An antibody Fv against a Lokiarchaeota archease domain

A glutamate on a target loop lay where all three heavy-chain binding loops of the starting antibody converged. The target was an archease domain-containing protein from Candidatus Lokiarchaeota. All complexes were modelled, so both structures and binding outcomes were predictions, not measurements.

Target sequence: MEKNNLFSGYEFLNHPADVWVHAWGKTFEEAIENCVYSLMETMFEGSIIESKITRDIVIEEETKGSLLVAFLSEFLYIFDTDYLIFNHVKIDPIITNSAGKIELHAKCQGEVFDQLKHIPDIEVKAITYSYLEINEEKNRTEIKIVYDI

Starting Fv: VH: EVQLLESGGGVVQPGGSLRLSCAASGFAFIVSTMNWVRQAPGRGLEWVSAIKSKSGTSYYADSVKGRFTISRDNSKNTLYLQMNSLRAEDTAVYYCAKTLSQFPPGGFVSWLEYWGQGTLVTVSS VL: DIVMTQSPLSLPVTPGEPASISCRSSQSLLSSGGYNLLDWYLQKPGQSPQLLIYLASNRYSGVPDRFSGSGSGTDFTLKISRVEAEDVGVYYCMQSLQYPRTFGQGTRLEIK

Predicted structure:
Amino acid sequence: MEKNNLFSGYEFLNHPADVWVHAWGKTFEEAIENCVYSLMETMFEGSIIESKITRDIVIEEETKGSLLVAFLSEFLYIFDTDYLIFNHVKIDPIITNSAGKIELHAKCQGEVFDQLKHIPDIEVKAITYSYLEINEEKNRTEIKIVYDI
Amino acid sequence: EVQLLESGGGVVQPGGSLRLSCAASGFAFIVSTMNWVRQAPGRGLEWVSAIKSKSGTSYYADSVKGRFTISRDNSKNTLYLQMNSLRAEDTAVYYCAKTLSQFPPGGFVSWLEYWGQGTLVTVSS
Amino acid sequence: DIVMTQSPLSLPVTPGEPASISCRSSQSLLSSGGYNLLDWYLQKPGQSPQLLIYLASNRYSGVPDRFSGSGSGTDFTLKISRVEAEDVGVYYCMQSLQYPRTFGQGTRLEIK
């Protein structure tokens, strides 16, 4: 329940045409993890996804905004290319590397999409910069982001 | 605030047809699985049908399969139930209900978060 | 279809006393992710049903803490620690493990 975990979660905001998400966590990493869960719900609502495969994802970008968009876009790419879908994501603390860029390392768990088991719902065409907000406070980060459908 | 308002109920003869509507507001309709649940007079609740947000994948109770069709118009934030070949046992108050779903680690969970006030369907000769 | 069986079907209680309602399913409601997909609803007289407890044991927002849910697998219980007049109505359990969704028969709680 969202109330029992006021420090972590996501919700969908009312948008006339696309999917608008509000996600939060104690850290930026946790808020991003909740964005991934909202994306899986958008795409595969009602599907049981088991942890059979582990996939590592590494993303390097100039800004937190571009890092977020690139990371979430990676899930769209992986589904299109490998038919892999996920039920768990863990992001290591995000670091600034020697080139001055921000690096995200994630370990993701899930399974190969199976049309007899998994029922896709909403096709997400792109992760967008529209209405993108990242608000970081001492023990709380909030993200608002739009998925184009 | 979340609002679900059913309409289209009425009196109809056995074998007839009726179309119910549910106007939704105050939440992200296009990402929500929507449901119909009915309650015959003096009886308990019976889940009737659900439809996923965009794919249109739909599910039905055995008692209504082949006779009822759930649909939605996401541009109008409206849920529908087309009821054909109506029978006396279809007499009930029909509720529109919004699924709240979550995708925690380990899989999908859901429940019926918000309910409308209902619309009465009476099937009698 | 998963059959949901509630007991008792009628529950007269004295105000201030505890109440307990049982819900049993014909198969386990424990998901592969470890969640018990069982919810409790209350329908007060003349009103639409409202959510009380989700995932067997979690109180929905605004539900008083005198309500609690417990159980796992096939056996679930809703408890009210001290019944108040506003608690009158019919209580339903529902499984959300699979389609079709199915409710218990309902338990009518009344003040005696």

HC and LC mark the antibody's heavy and light chains, numbered sequentially rather than by an antibody convention. Each mutant was built on and compared with the incumbent, the best design so far.

The first mutant combined HC Ser101→Tyr with LC Tyr60→Phe. The serine had hydrogen-bonded to target Glu41 and Glu45; the tyrosine had no stable contact. As a result of the pair, predicted affinity fell sharply. No reliable complex emerged. A ring may have crowded the glutamates, though neither edit was tested alone.

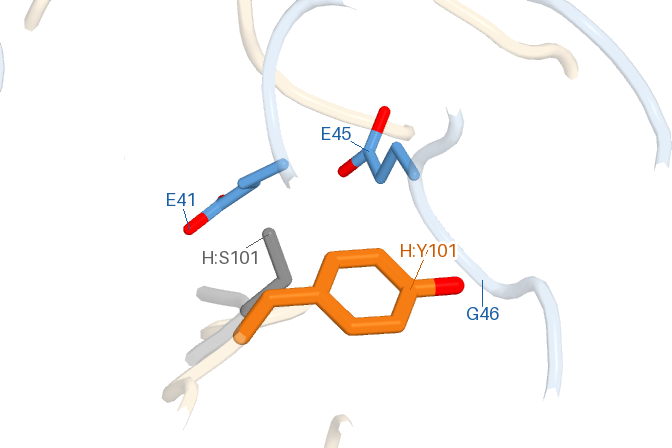
HC Ser101→Tyr beside target Glu41, Glu45 and Gly46, with the old side chain gray, the new one orange and target residues blue. Throughout, dashed lines are the polar contacts of just the one model drawn; the text counts only contacts that most of the models share.

HC Thr57→Leu replaced a CDR-H2 residue resting on target Ile119. Our model suggested that this hindered recognition. Leucine only grazed Ile119, and HC Lys52 and Lys54 lost hydrogen bonds to target Ile119 and Asp121, respectively. The longer side chain may have displaced the loop.

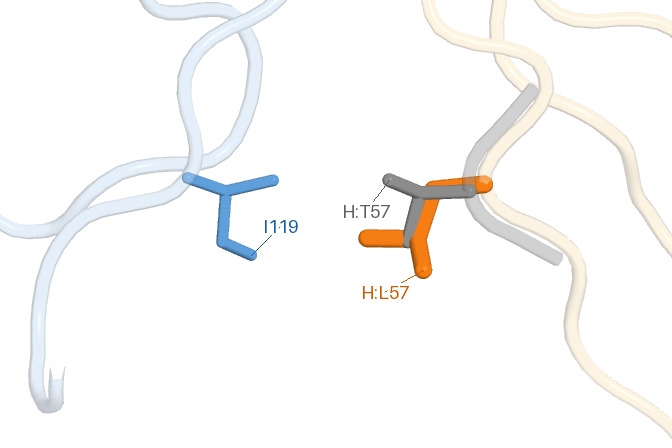
HC Thr57→Leu beside target Ile119.

HC Phe103→Ile changed a CDR-H3 residue nestled against target Tyr37, Met40, Ile49 and Asn87, its backbone hydrogen-bonded to target Tyr10. Here the edit greatly lowered predicted binding. No dependable pose remained, perhaps because a short, branched side chain could not fill the ring's largely hydrophobic pocket.

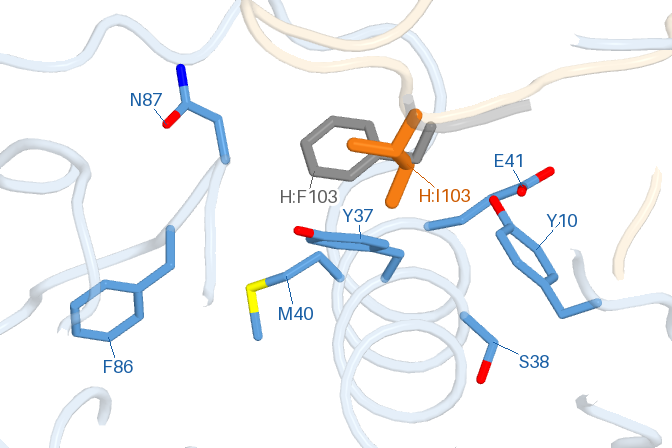
HC Phe103→Ile among target Tyr10, Tyr37, Met40 and Asn87.

HC Phe27→Met and HC Tyr59→Leu replaced rings that brushed target Asn14 and Ile119, respectively. According to the structural model, they greatly decreased binding. Both light contacts persisted and HC Lys52 gained a salt bridge to target Glu45, but CDR-H2 lost hydrogen bonds to target Ile119 and Asp121. Either ring may have supported loop shape.

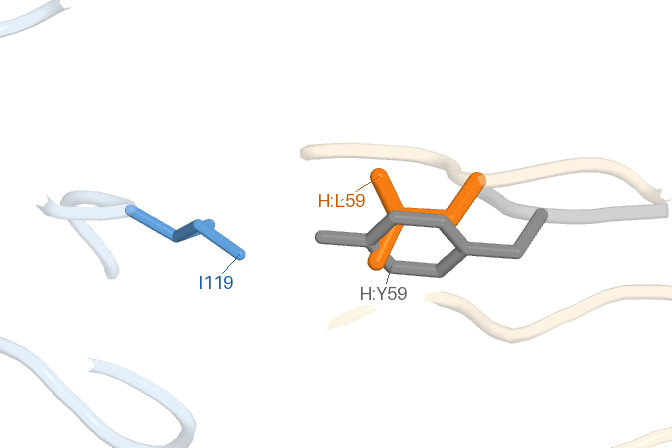
HC Tyr59→Leu beside target Ile119.

HC Gln102→His altered a CDR-H3 residue that skimmed target Tyr10 and Glu41. The edit likely made the antibody a tighter binder in the model, and this mutant became the incumbent. Histidine lay against target Phe7 and Tyr10 and hydrogen-bonded to the Phe7 backbone. A polar ring plausibly suited both the aromatic neighbours and the exposed backbone.

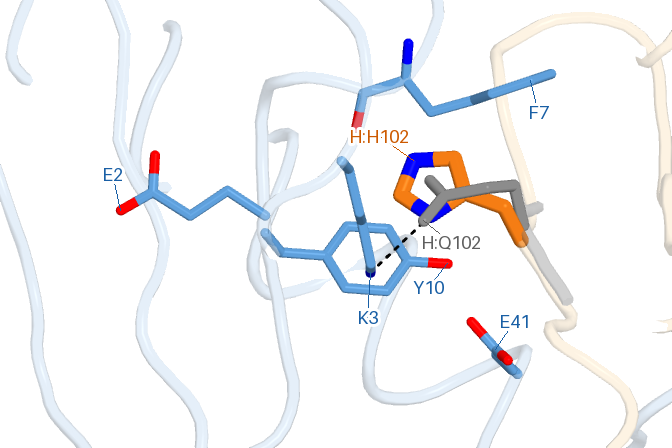
HC Gln102→His near target Phe7, Tyr10 and Glu41.

HC Phe108→Leu removed a CDR-H3 ring covering target Glu45 and Gly46. As a result, computed affinity dropped steeply. The model could not place the antibody with confidence. Glycine leaves backbone exposed, which a flat ring probably covered better than leucine.

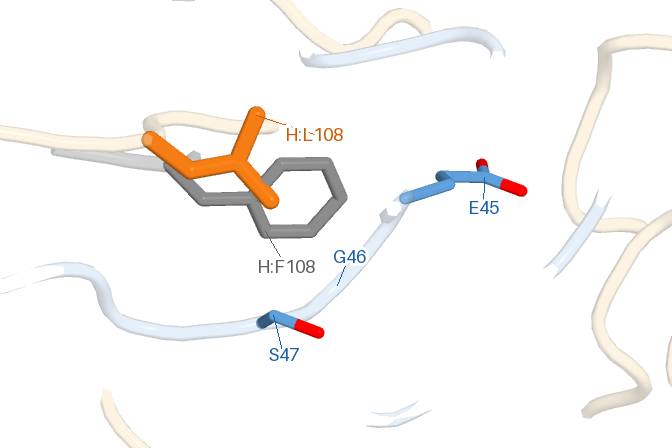
HC Phe108→Leu beside target Glu45, Gly46 and Ser47.

HC Lys54→Arg accompanied HC Phe103→Trp. The lysine had touched target Ile122 and bonded through its backbone to target Asp121; the phenylalanine had occupied the pocket by target Met40. Our model suggested that the pair severely hindered recognition. Arginine preserved the lysine's contacts, while tryptophan lost Met40 and leaned on target Tyr10 and Glu41. The larger ring may have fitted poorly, but its effect was not isolated.

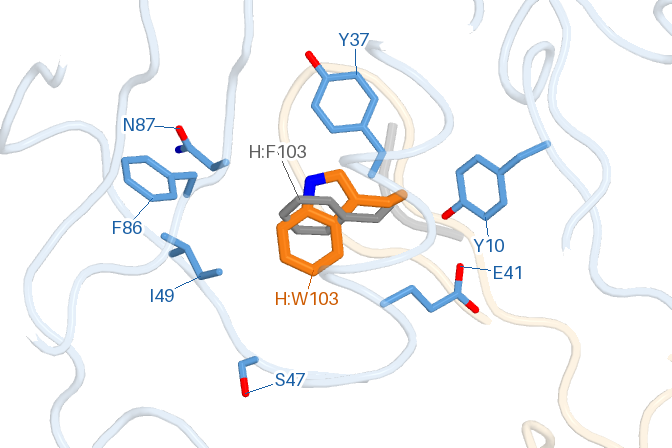
HC Phe103→Trp among target Tyr10, Tyr37, Glu41, Ile49 and Asn87.

HC Ser101→Ala and HC Trp111→Tyr changed a hydrogen-bond partner of target Glu45 and a ring at the fringe of target Phe7. Here the edits sharply lowered predicted binding. No trustworthy complex formed. Losing the serine hydroxyl could explain both mutants at position 101, although each carried a second edit.

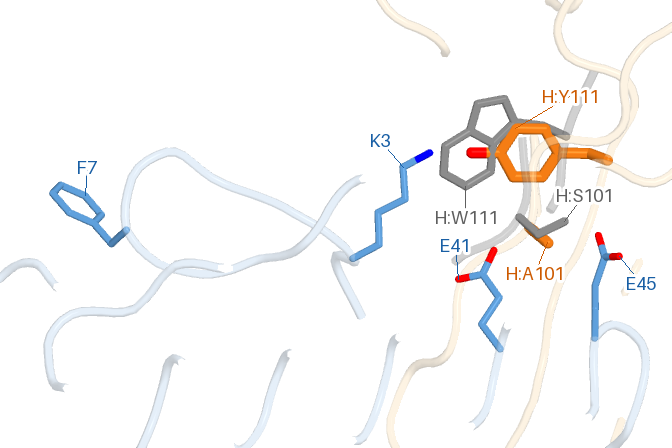
HC Ser101→Ala and HC Trp111→Tyr near target Phe7, Glu41 and Glu45.

HC Thr33→Val exchanged a CDR-H1 hydroxyl, hydrogen-bonded to target Glu45, for a methyl group. According to the structural model, this increased binding, and the edit was carried forward. Valine sat against Glu45, and HC Ser53 gained a backbone hydrogen bond to target Asp121. With other polar partners near Glu45, threonine's shape perhaps mattered more than its hydroxyl.

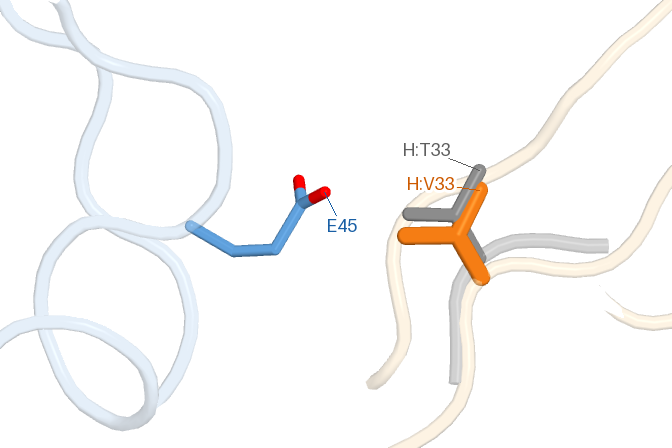
HC Thr33→Val beside target Glu45.

HC Ile30→Leu and LC Leu55→Val altered residues touching target Ala17 and Phe7, respectively. Together they made the antibody a tighter predicted binder than the incumbent, and both were kept. HC Leu30 reached target Ile149, while LC Val55 stayed on Phe7, joined by LC Asn58. Either hydrophobic adjustment could have helped, even though HC Phe103 lost contact with target Tyr37 and Asn87.

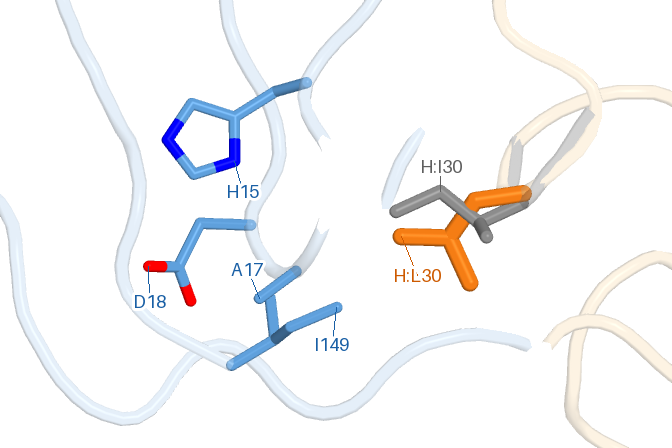
HC Ile30→Leu near target Ala17, Asp18 and Ile149.

HC Ala28→Tyr enlarged a CDR-H1 residue lying on target Phe12. As a result, predicted affinity decreased greatly. Tyrosine contacted target Leu13, Asn14 and His15 and hydrogen-bonded to the target backbone at His15 and Asp18. However, HC Leu30 lost target Ile149, and HC Val31 lost target Val19 and Ile122. The bulk apparently pried the loop from its hydrophobic partners.

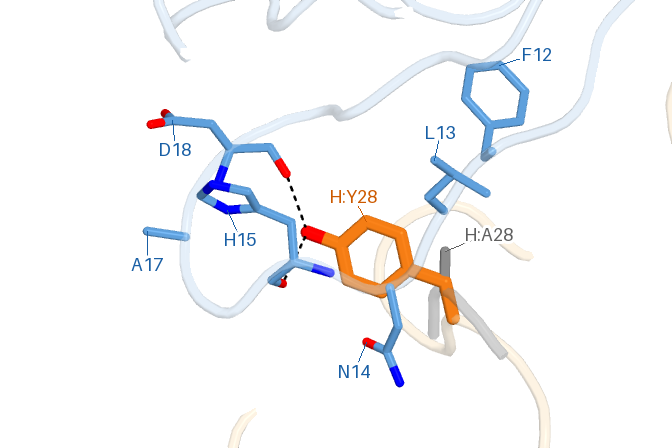
HC Ala28→Tyr near target Phe12, Leu13, Asn14, His15 and Asp18.

HC Ser53→Asn lengthened a side chain hydrogen-bonded to target Asp121. Our model suggested that this hindered recognition. Asparagine retained that bond and reached target Ile122, but the backbones of HC Lys54 and Ser55 released Asp121. The turn probably had little spare room.

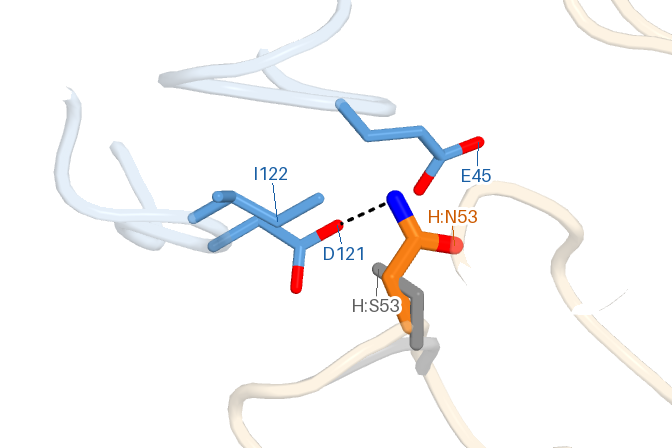
HC Ser53→Asn beside target Asp121 and Ile122.

HC His102→Ile replaced a ring that by then touched target Phe7, Ser8 and Tyr10 and hydrogen-bonded to the Ser8 backbone. Here the edit lowered modelled binding substantially. Isoleucine met target Met1 and Lys3 instead, and HC Pro104 and Val109 lost Phe7. Lacking a polar ring, it seemingly could not hold this target loop in place.

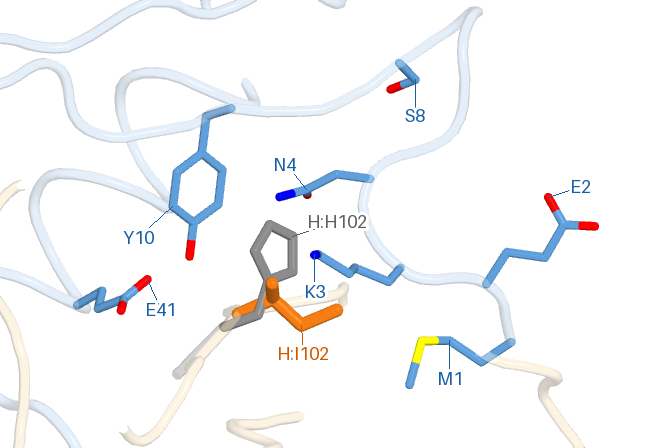
HC His102→Ile near target Met1, Lys3, Ser8 and Tyr10.

HC Ser53→Tyr with HC His102→Val changed both the serine bonded to target Asp121 and the histidine against target Phe7, Ser8 and Tyr10. According to the structural model, binding decreased drastically. No credible pose was found. Crowding at 53 or loss of the ring at 102 could each have been responsible.

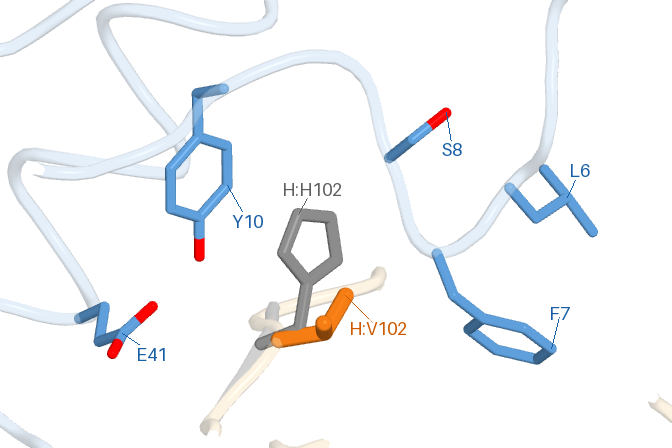
HC His102→Val, laid onto the earlier design's pose, near target Phe7, Ser8 and Tyr10.

HC Gly106→Ser added a side chain where CDR-H3 hydrogen-bonded, backbone to backbone, with target Asn87. The model indicated that this likely made a looser binder than the incumbent. The bond survived, but HC Pro104, HC Val109 and LC Tyr35 lost target Phe7. Glycine's flexibility may have let the loop serve both patches.

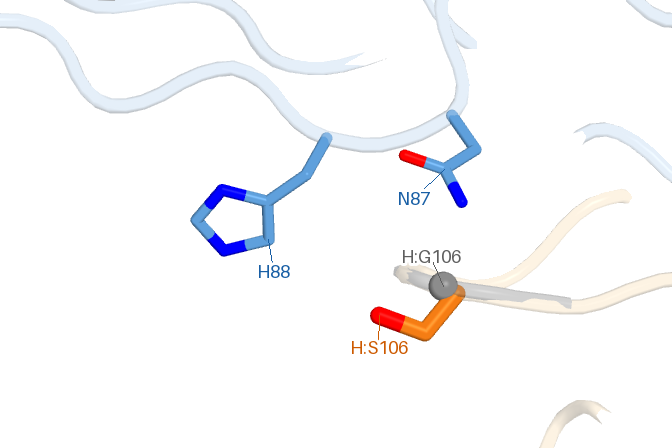
HC Gly106→Ser beside target Asn87 and His88.

HC Ser55→His replaced a residue whose side chain and backbone both hydrogen-bonded to target Asp121. As a result, computed affinity fell markedly. Histidine lay against Asp121 and bonded to its backbone instead. The ring probably could not reproduce serine's compact grip.

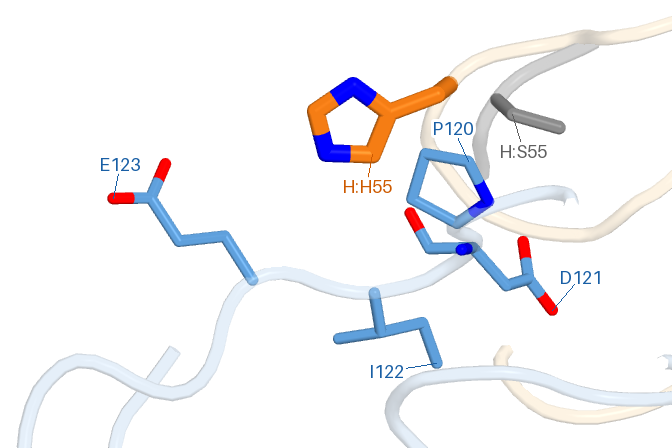
HC Ser55→His near target Pro120, Asp121, Ile122 and Glu123.

The best design carried HC Ile30→Leu, HC Thr33→Val, HC Gln102→His and LC Leu55→Val. It was predicted to bind far better than the starting Fv, with a confidently modelled interface.

Final Fv: VH: EVQLLESGGGVVQPGGSLRLSCAASGFAFLVSVMNWVRQAPGRGLEWVSAIKSKSGTSYYADSVKGRFTISRDNSKNTLYLQMNSLRAEDTAVYYCAKTLSHFPPGGFVSWLEYWGQGTLVTVSS VL: DIVMTQSPLSLPVTPGEPASISCRSSQSLLSSGGYNLLDWYLQKPGQSPQLLIYVASNRYSGVPDRFSGSGSGTDFTLKISRVEAEDVGVYYCMQSLQYPRTFGQGTRLEIK

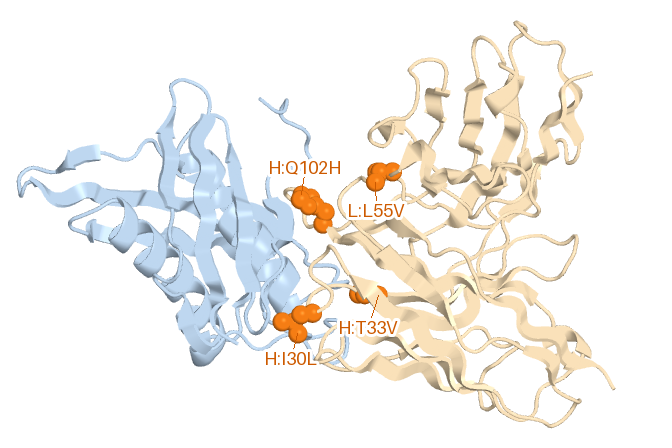
The final complex, with the target pale blue, the binder pale orange and side chains that differ from the start as orange spheres.

The predictions favored CDR-H3 rings matched to their surroundings: histidine at HC 102 against target Phe7, Ser8 and Tyr10, and phenylalanines at HC 103 by target Met40 and Ile49 and at HC 108 over target Glu45 and Gly46. Glycine suited HC 106, opposite target Asn87. LC Tyr35, Tyr54, Val55 and Asn58 helped enclose target Phe7.

Target Glu45 was best served by valine at HC 33, alongside the HC Lys52 salt bridge and probably the HC Ser101 hydroxyl. Around target Asp121 and Ile119, the models preferred small polar residues: serines at HC 53 and 55 and threonine at HC 57. CDR-H1 did best with compact hydrophobic residues, HC Ala28, Leu30 and Val31, facing target Phe12, Val19 and Ile149.

The predictions argued against aliphatic replacements for those CDR-H3 rings and against extra bulk at HC 28, 53, 55, 57 and 106, where larger side chains cost contacts elsewhere.